# Antibody replacements against a Thiohalophilus dehydratase

Our target is a putative hotdog family 3-hydroxylacyl-ACP dehydratase from Thiohalophilus.

Target sequence: MSLIEQNEIRQRIPHAGDMCLIETVREWSQDAITCISSTHVDAKNPLRHKNQLPMSALIEYGAQAMAIHGSLVNEQQGEPQGGYLAGLKGVRLAEGDLSGIHDKLVIFANKIYSDGKNMIYDFSVSAGETELASGRATVFGGIVTGDQP

Starting Fv, numbered sequentially along its heavy (H:) and light (L:) chains: VH: DVQLQESGPSLVKPSQTLSLTCSVTGDSVSRNPWSWIRKFPGNRLEYMGFVYPLGFTKYNPSLKSRISITRDTSKNQYYLDLNSVTTEDTATYYCANYLGTYWGQGTLVTVSA VL: DIVLTQSPATLSVTPGNSVSLSCRASQSVDFLLHWYQQKSHESPRLLIKYANKLESGIPSRFSGSGSGTDFTLSINSVETEDFGMYFCQQIYEEISTFGGGTKLEIK

Predicted starting complex, target first:
């Protein structure tokens, strides 16, 4: 359960092209994932608005880390499924935007709850010694092979 | 199976630094967050803080100026340092995983002149 | 800080009888509350996760209920190995807090 590069990450989440924001999975377990990225410095980052990348973009970094984690855990159990961010609570964002932040982003997601369909994660995004974003996310797991209305 | 074991001195003098080690087997300190918790005389439990993989930490605000939690991934250990202890820091100290499913046996540390 | 108040502080019971232990939070913690047992000279043992989910390996005579601010741990037909301390913990915040404990002792 070690280093995973972006080629594999692109196969695990639906985000294509520049919208795949995570570059590397550094470590992961049944309950946690640590990811690394420098895509916040890329001029082609699709979350830029008026040439600025807002701190709120880090929520998407967190969401992608959680999606990757769900894919890894489900594959290890032989049940690959998708998932989506269903809710956010207690989000904290540093002031300003991501301009001038050149350190790699470190994205943590800790799964604190799972009932097989719903998960709750605590997530944190840091650069250097500074936490830039944190929050608690509810993730709704994908439906099994059957269709749902 | 995951096992945790605390080690360190059982007696520390006031104003010194209390230093403890948690040895982890069956899991890697680099893959999960790990916690320190203490139980005071009188059965009050206090959550002290935890360390993320790669060393980022979060601490109980009541301890923030005195506490340090670090790790050594090559030894699969993580550590507690509590500076400037007083007799009020006398407690049983536990290491545990973040989710609270695995705990060490605990080590009593007495702070006394 | 979210304060958890456990009551009663001590509960005396004859084995075979059933008991309920209370944990009240100073503000809502949703369902994010755990229950632990701690016997003398042992570490805490997780009994109930998320207010009402029995941890693997814990006897079915233990159950949990409640949400928000009021939580109950129930033990049906108390056995002699159940005597000891019981603690609730909120995990609503990243730095959690614990209740003051209930001592369950033989009557």
């Amino acid at each position: 359960m070690s280093l995973i590069e972006q080629n594999e990450i692109r196969q695990r989440i639906p985000h294509a092209g520049d919208m795949c924001l995570i570059e590397t999975v550094r470590e992961w377990s049944q309950d946690a994932i640590t990811c690394i990225s420098s895509t916040h410095v890329d001029a082609k980052n699709p979350l830029r608005h008026k040439n600025q990348l807002p701190m709120s973009a880090l929520i998407e970094y967190g969401a992608q880390a959680m999606a990757i984690h769900g894919s890894l855990v489900n594959e290890q159990q032989g049940e690959p499924q998708g998932g989506y961010l269903a809710g956010l609570k207690g989000v904290r964002l540093a002031e300003g935007d991501l301009s001038g932040i050149h350190d790699k982003l470190v994205i943590f997601a800790n799964k604190i709850y799972s009932d097989g369909k719903n998960m709750i994660y605590d997530f944190s995004v840091s650069a250097g010694e500074t936490e830039l974003a944190s929050g608690r996310a509810t993730v709704f797991g994908g439906i099994v092979t059957g269709d749902q209305p | 199976d995951v096992q945790l074991q605390e080690s360190g001195p059982s007696l520390v003098k006031p104003s010194q630094t209390l230093s403890l080690t948690c040895s982890v087997t069956g899991d890697s300190v680099s893959r999960n967050p790990w916690s320190w918790i203490r139980k005071f005389p009188g059965n009050r439990l206090e959550y002290m803080g935890f360390v993320y993989p790669l060393g980022f930490t979060k601490y109980n605000p009541s301890l923030k100026s005195r506490i340090s939690i670090t790790r050594d991934t090559s030894k699969n250990q993580y550590y507690l340092d509590l500076n400037s202890v007083t007799t009020e820091d006398t407690a049983t100290y536990y290491c545990a995983n973040y989710l609270g499913t695995y705990w060490g046996q605990g080590t009593l540390v007495t702070v006394s002149a | 800080d979210i304060v958890l108040t456990q009551s009663p502080a001590t509960l005396s019971v004859t084995p075979g009888n059933s008991v309920s232990l209370s944990c009240r939070a100073s503000q809502s913690v949703d369902f994010l509350l755990h229950w632990y047992q701690q016997k003398s000279h042992e570490s805490p043992r997780l009994l109930i996760k998320y207010a009402n989910k029995l941890e693997s390996g814990i006897p079915s005579r233990f159950s949990g209920s409640g949400s928000g601010t009021d939580f109950t741990l129930s033990i049906n037909s108390v056995e002699t190995e159940d005597f000891g301390m019981y603690f609730c913990q909120q995990i609503y915040e990243e730095i959690s807090t614990f209740g003051g404990g209930t001592k369950l002792e033989i009557k």

Every structure and binding verdict here comes from a computed prediction, not a measurement.

## Round 1: H:Tyr52→Leu, H:Leu54→Asn, H:Lys58→Tyr, L:Asp30→Tyr

Here these replacements sharply lower predicted binding against our reference, the starting design. Target residues carry no prefix: in that design, H:Tyr52 lies against Phe108 and Ser124, and H:Leu54 against Thr34 and Val106, while H:Lys58 and L:Asp30 form salt bridges with Glu131 and Lys89. The variant has no reliable docking position, and we cannot single out a cause.

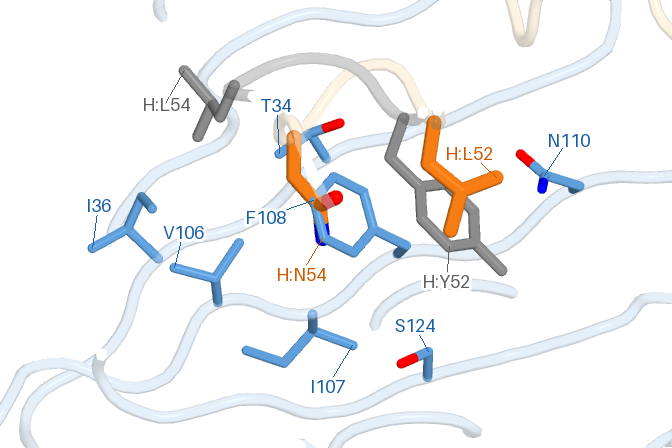
H:Leu54→Asn and H:Tyr52→Leu overlaid on the earlier pose near Val106, Phe108 and Ser124, with old side chains gray, new ones orange and target residues blue. In every panel, a dashed line is a polar contact in that particular model; the description keeps to bonds found in a majority of the models.

## Round 2: H:Tyr52→Asn

In this binder, H:Tyr52→Asn boosts predicted binding and gives us a new reference. The asparagine, in CDR-H2, only grazes Phe108 and Ser124. H:Leu54 trades Thr34 for Phe108, and the links from H:Lys58 to Glu131 and H:Tyr98 to Asp122 disappear. Perhaps removing the ring lets the loop settle more comfortably on the target's strands.

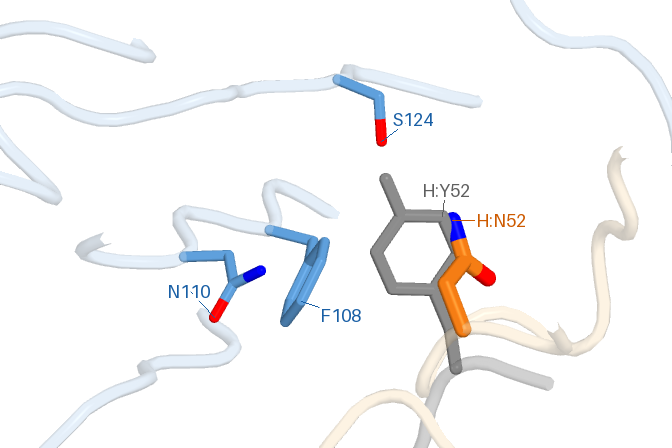
H:Tyr52→Asn beside Phe108, Asn110 and Ser124.

## Round 3: H:Leu99→Phe

For the H:Leu99→Phe variant, predicted affinity declines. This CDR-H3 leucine rests on Asp31 and Ile112. Phenylalanine keeps Asp31 but swaps Ile112 for Asn110, which H:Pro33 stops touching. Branched leucine probably suits the hydrophobic Ile112 better than a flat ring does, and we keep it.

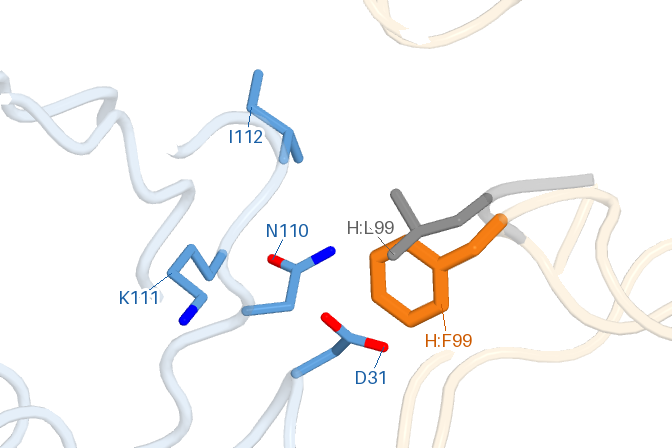
H:Leu99→Phe with Asp31, Asn110 and Ile112.

## Round 4: H:Pro53→Tyr

The change is H:Pro53→Tyr, and the predicted verdict is strongly destabilizing for binding. Proline sits against Phe108, with a backbone hydrogen bond to Arg26. With tyrosine, no dependable complex emerges. The bulky ring may simply lack room at this point in CDR-H2.

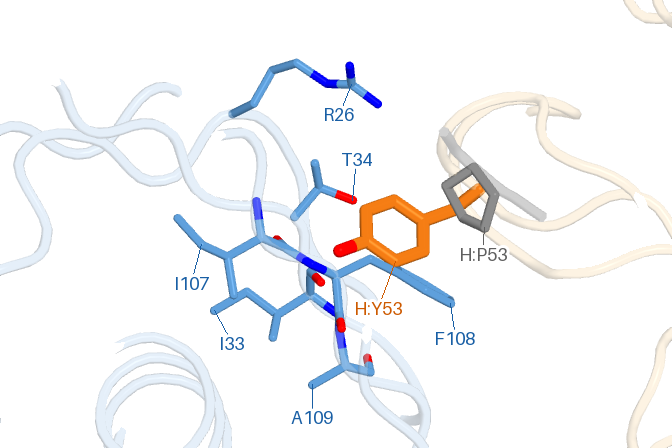
H:Pro53→Tyr overlaid on the earlier pose near Arg26, Thr34 and Phe108.

## Round 5: H:Ser30→Asn, L:Tyr92→Ile

Here the pair keeps predicted binding steady, so the reference stands. H:Ser30 hydrogen-bonds to Glu27, whereas asparagine merely brushes that area. In CDR-L3, isoleucine loses the tyrosine's hydrogen bond to Lys89 but retains the backbone bond to Arg136, which needs no particular side chain.

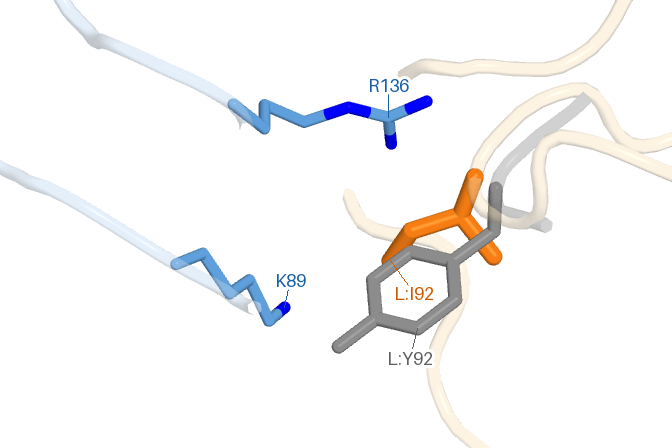
L:Tyr92→Ile beside Lys89 and Arg136.

## Round 6: H:Asn32→His

In this binder, H:Asn32→His improves predicted binding, and we carry it forward. Both residues hydrogen-bond from CDR-H1 to Ser29, while neighboring H:Arg31 shifts from Glu27 to Ser29. The imidazole ring may hold that bond in a better geometry, though the contacts alone do not explain the gain.

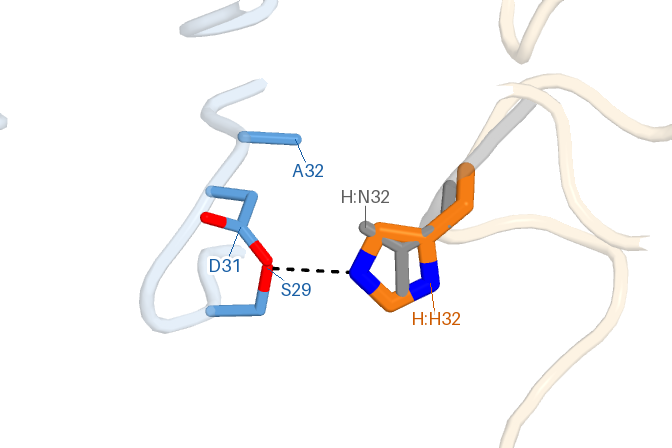
H:Asn32→His near Ser29, Asp31 and Ala32.

## Round 7: H:Pro53→Ala, H:Lys58→Arg

For this double variant, predicted affinity improves, making it the reference. Alanine preserves proline's contact with Phe108. Lysine has no lasting partner, but arginine forms a salt bridge with Glu131 and a hydrogen bond to Ser134, despite the nearby positive charge of Arg92. H:Arg31 returns to Glu27, and H:Ser30 loses its bond there. Arginine's long reach is a plausible explanation, but the two replacements arrive together.

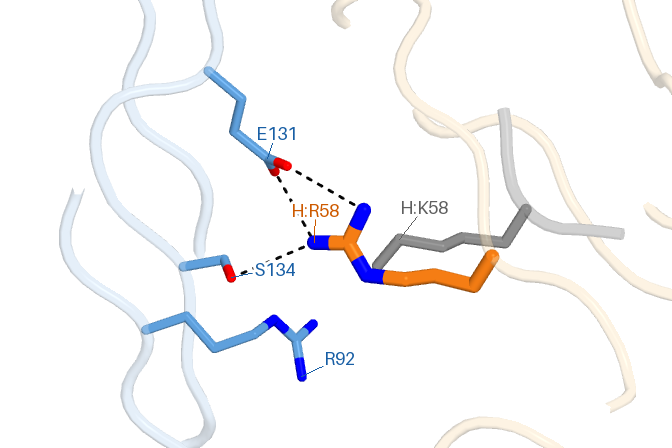
H:Lys58→Arg among Arg92, Glu131 and Ser134.

## Round 8: H:Arg31→Lys, H:Phe56→Leu, H:Tyr98→Thr, L:Leu32→Pro

Taken together, these are predicted to destabilize binding severely. H:Lys31 touches Glu27 without arginine's salt bridge. H:Phe56 spreads across Ser126, Glu129, Thr130 and Glu131, while leucine reaches only Glu131. H:Thr98 gives up the tyrosine's faint contacts, and L:Pro32 leaves Tyr113 and scarcely meets Ile120. H:His32 also loses its bond to Ser29. The interface thins in several places, so the blame may be shared.

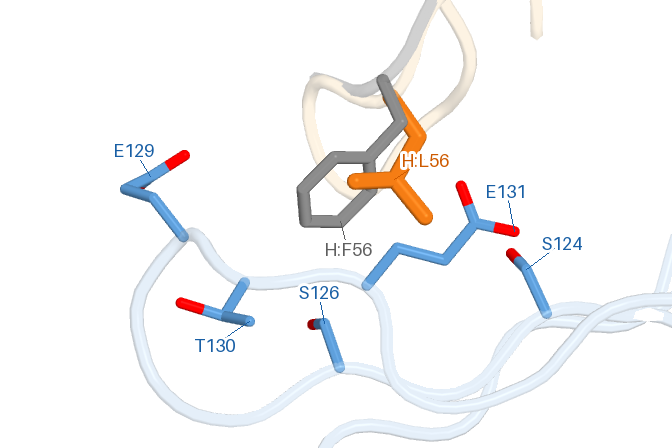
H:Phe56→Leu beside Ser126, Glu129, Thr130 and Glu131.

## Round 9: L:Glu94→Gln

Here L:Glu94→Gln leaves predicted binding about level, and the reference is unchanged. The CDR-L3 glutamate forms a salt bridge with Arg92. Neutral glutamine instead leans on Asp122 and hydrogen-bonds to it, which looks like an even trade.

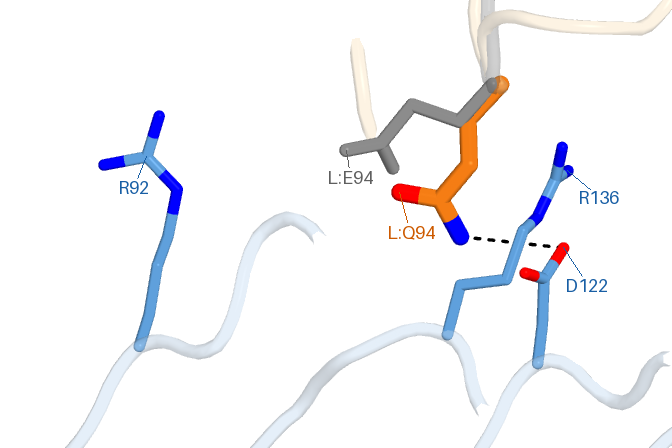
L:Glu94→Gln with Arg92, Asp122 and Arg136.

## Round 10: H:Arg58→Leu

In this binder, H:Arg58→Leu greatly reduces predicted binding. Arginine's links to Glu131 and Ser134 vanish, and leucine finds no stable partner. H:His32 loses its bond to Ser29, although H:Tyr98 regains one to Asp122. Leucine seems too short, and too purely nonpolar, to engage this polar patch.

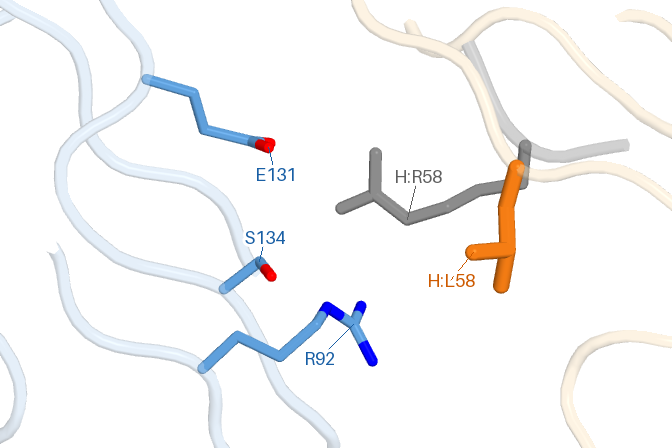
H:Arg58→Leu near Arg92, Glu131 and Ser134.

## Round 11: H:Phe56→Lys, H:Arg58→Leu, L:Phe31→Tyr, L:Leu32→Met

For this variant, predicted affinity falls steeply. The heavy-chain replacements remove both the ring and the arginine that meet Glu131, while the light-chain ones alter CDR-L1 beside Tyr113 and Ile120. No trustworthy pose results. Since H:Leu58 is damaging alone, we learn little about its companions.

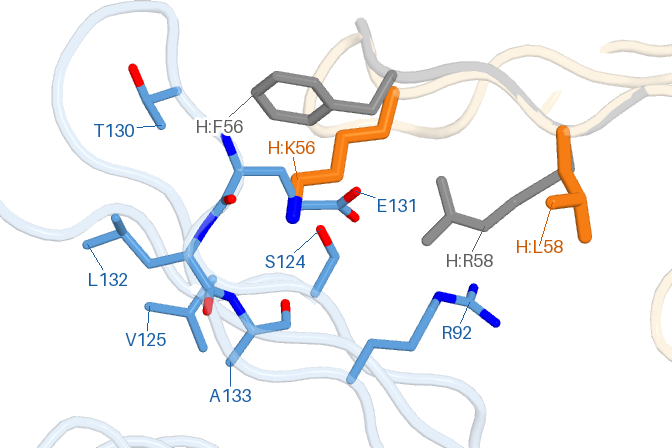
H:Phe56→Lys and H:Arg58→Leu overlaid on the earlier pose near Arg92, Thr130 and Glu131.

## Round 12: H:Arg31→Ile, H:Trp34→Phe, H:Ala53→Pro, L:Glu94→Gln

The predicted verdict on this set is stabilizing for binding, and it becomes the reference. H:Ile31 stays against Glu27 without the salt bridge, H:Pro53 meets Phe108 as alanine does, and neither residue at H:34 has a steady target contact. L:Gln94 again exchanges Arg92 for Asp122.

Around them, H:Asn52 settles onto Phe108, H:Tyr98 hydrogen-bonds to Asp122, and L:Phe31 closes on Tyr113. The fit appears to tighten broadly, but no single replacement earns the credit.

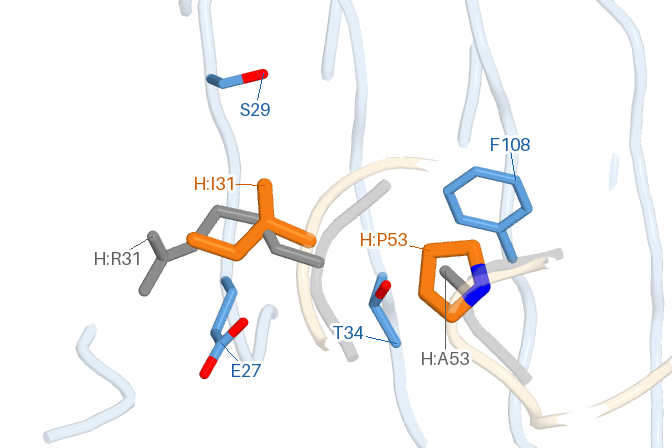
H:Arg31→Ile and H:Ala53→Pro with Glu27, Ser29 and Phe108.

## Round 13: H:Ile31→Arg, H:Asn52→Tyr, H:Arg58→Lys, L:Gln94→Glu

Here these returns to starting residues lower predicted binding substantially. H:Arg31 still touches Glu27, and H:Lys58 keeps arginine's partners. However, H:Tyr52 retains Phe108 without asparagine's hydrogen bond to Ser124, and H:Leu54 loses Ser124 too. L:Glu94 replaces a hydrogen bond with negative charge near the acidic Asp122. Round 2 makes the tyrosine a suspect, and repulsion may contribute.

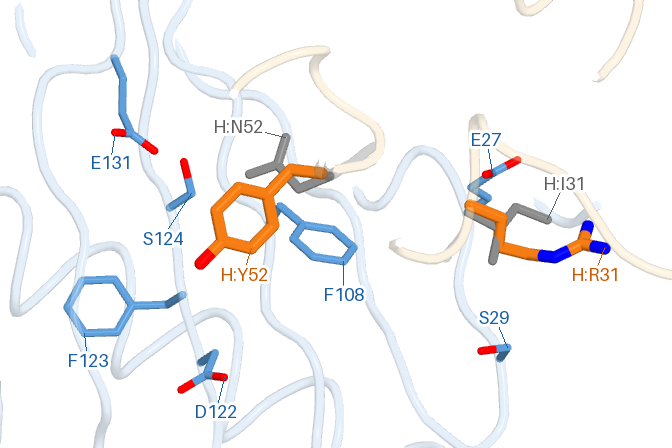
H:Asn52→Tyr and H:Ile31→Arg with Glu27, Phe108 and Ser124.

## Round 14: H:Arg58→Trp, L:Phe31→Val

In this binder, the pair does not appreciably alter predicted binding, and we keep the reference. Tryptophan gives up the Glu131 salt bridge and only skims Arg92 and Ser134. Valine holds Tyr113 but loses Ile120, and L:Gln94 loses its bond to Asp122. The contacts do not explain this tolerance. Perhaps tryptophan, unlike leucine, is large enough to reach the patch, and it removes the repulsion with Arg92.

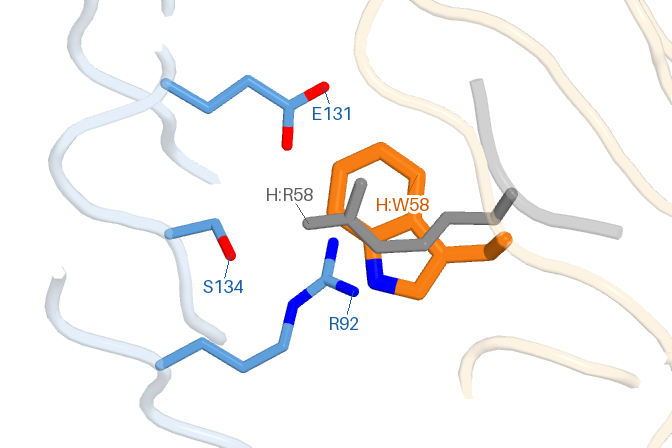
H:Arg58→Trp beside Arg92, Glu131 and Ser134.

## Round 15: H:Ser30→Gly

For the H:Ser30→Gly variant, predicted affinity holds steady, and serine stays. By now this CDR-H1 residue only brushes Arg26, Glu27 and Thr34, so glycine's lack of contact apparently costs little.

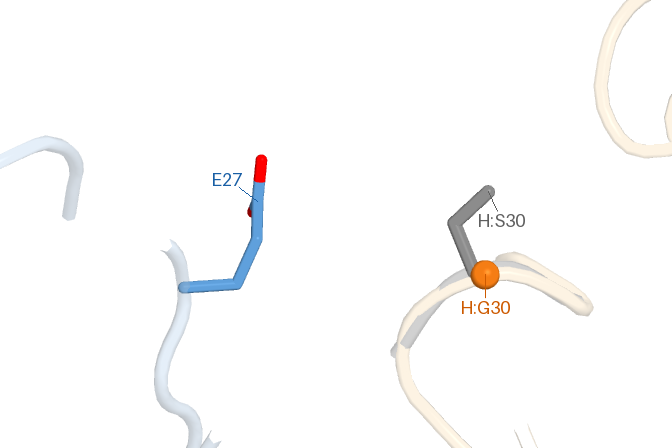
H:Ser30→Gly next to Glu27.

## Round 16: H:Asn52→Trp, H:Tyr98→Ile, H:Leu99→Phe, L:Phe31→Ser

This combination is predicted to destabilize binding. H:Trp52 lies on Phe108 and Asp122 but lacks the Ser124 hydrogen bond, and H:Ile98 loses the bond to Asp122. H:Phe99 swaps Ile112 for Lys111, while L:Ser31 abandons Tyr113 and Ile120. H:Pro33 and H:Leu54 also lose packing. The result agrees with rounds 2 and 3, without isolating a cause.

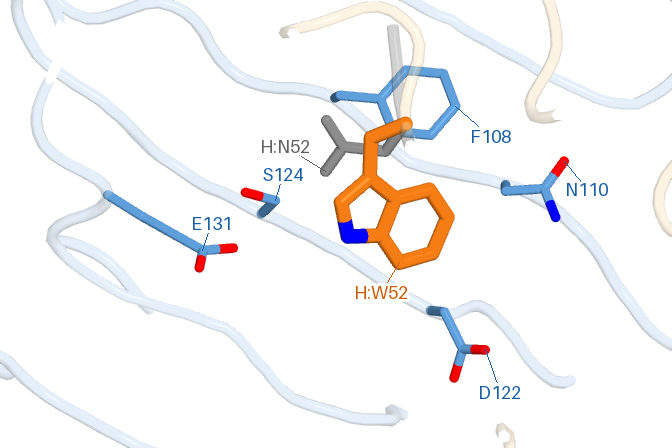
H:Asn52→Trp among Phe108, Asp122 and Ser124.

## Round 17: H:Val29→Ile, H:Ile31→Arg

Here the two replacements keep predicted binding about the same, and the reference stands. Neither residue at H:29 makes steady target contact. H:Arg31 keeps isoleucine's contact with Glu27, adds a salt bridge there and touches Ser29, suggesting that an extra charge pair at this spot buys little.

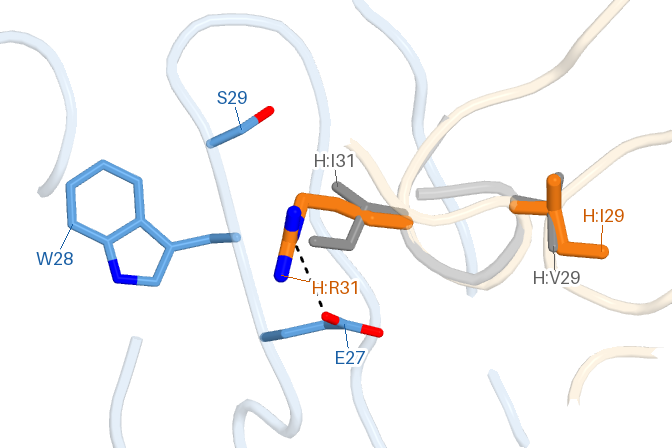
H:Ile31→Arg and H:Val29→Ile near Glu27, Trp28 and Ser29.

## What the target asks of a binder

The best design comes from round 12, with a confidently modelled interface and far better predicted binding than the start. It carries H:Arg31→Ile, H:Asn32→His, H:Trp34→Phe, H:Tyr52→Asn, H:Lys58→Arg and L:Glu94→Gln.

Final sequence: VH: DVQLQESGPSLVKPSQTLSLTCSVTGDSVSIHPFSWIRKFPGNRLEYMGFVNPLGFTRYNPSLKSRISITRDTSKNQYYLDLNSVTTEDTATYYCANYLGTYWGQGTLVTVSA VL: DIVLTQSPATLSVTPGNSVSLSCRASQSVDFLLHWYQQKSHESPRLLIKYANKLESGIPSRFSGSGSGTDFTLSINSVETEDFGMYFCQQIYEQISTFGGGTKLEIK

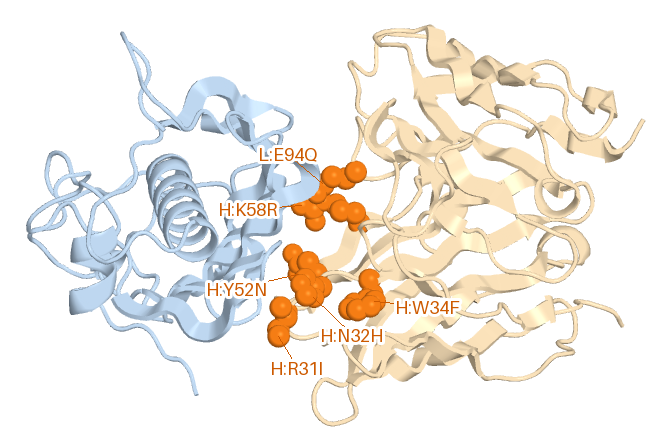
The final complex, with the target pale blue, the binder pale orange and side chains that differ from the start as orange spheres.

Around Phe108, the predictions favor compact side chains: asparagine at H:52, which also bonds to Ser124, and proline or alanine at H:53, with H:Pro33 and H:Leu54 packing alongside. They favor histidine at H:32 for Ser29 and leucine at H:99 for Ile112. At H:58, arginine serves Glu131 and Ser134, though tryptophan is tolerated in one combination.

Other contacts look worth keeping, on less direct evidence. H:Phe56 covers the Glu131 region, and H:Tyr98 and L:Gln94 hydrogen-bond to Asp122. L:Phe31, L:Leu32 and L:Tyr50 cover the hydrophobic patch of Ile112, Tyr113 and Ile120, while the CDR-L3 backbone bonds to Lys89 and Arg136.

The predictions leave latitude at H:30 and H:31. They argue against large aromatic rings at H:52, H:53 and H:99, and against leucine at H:58.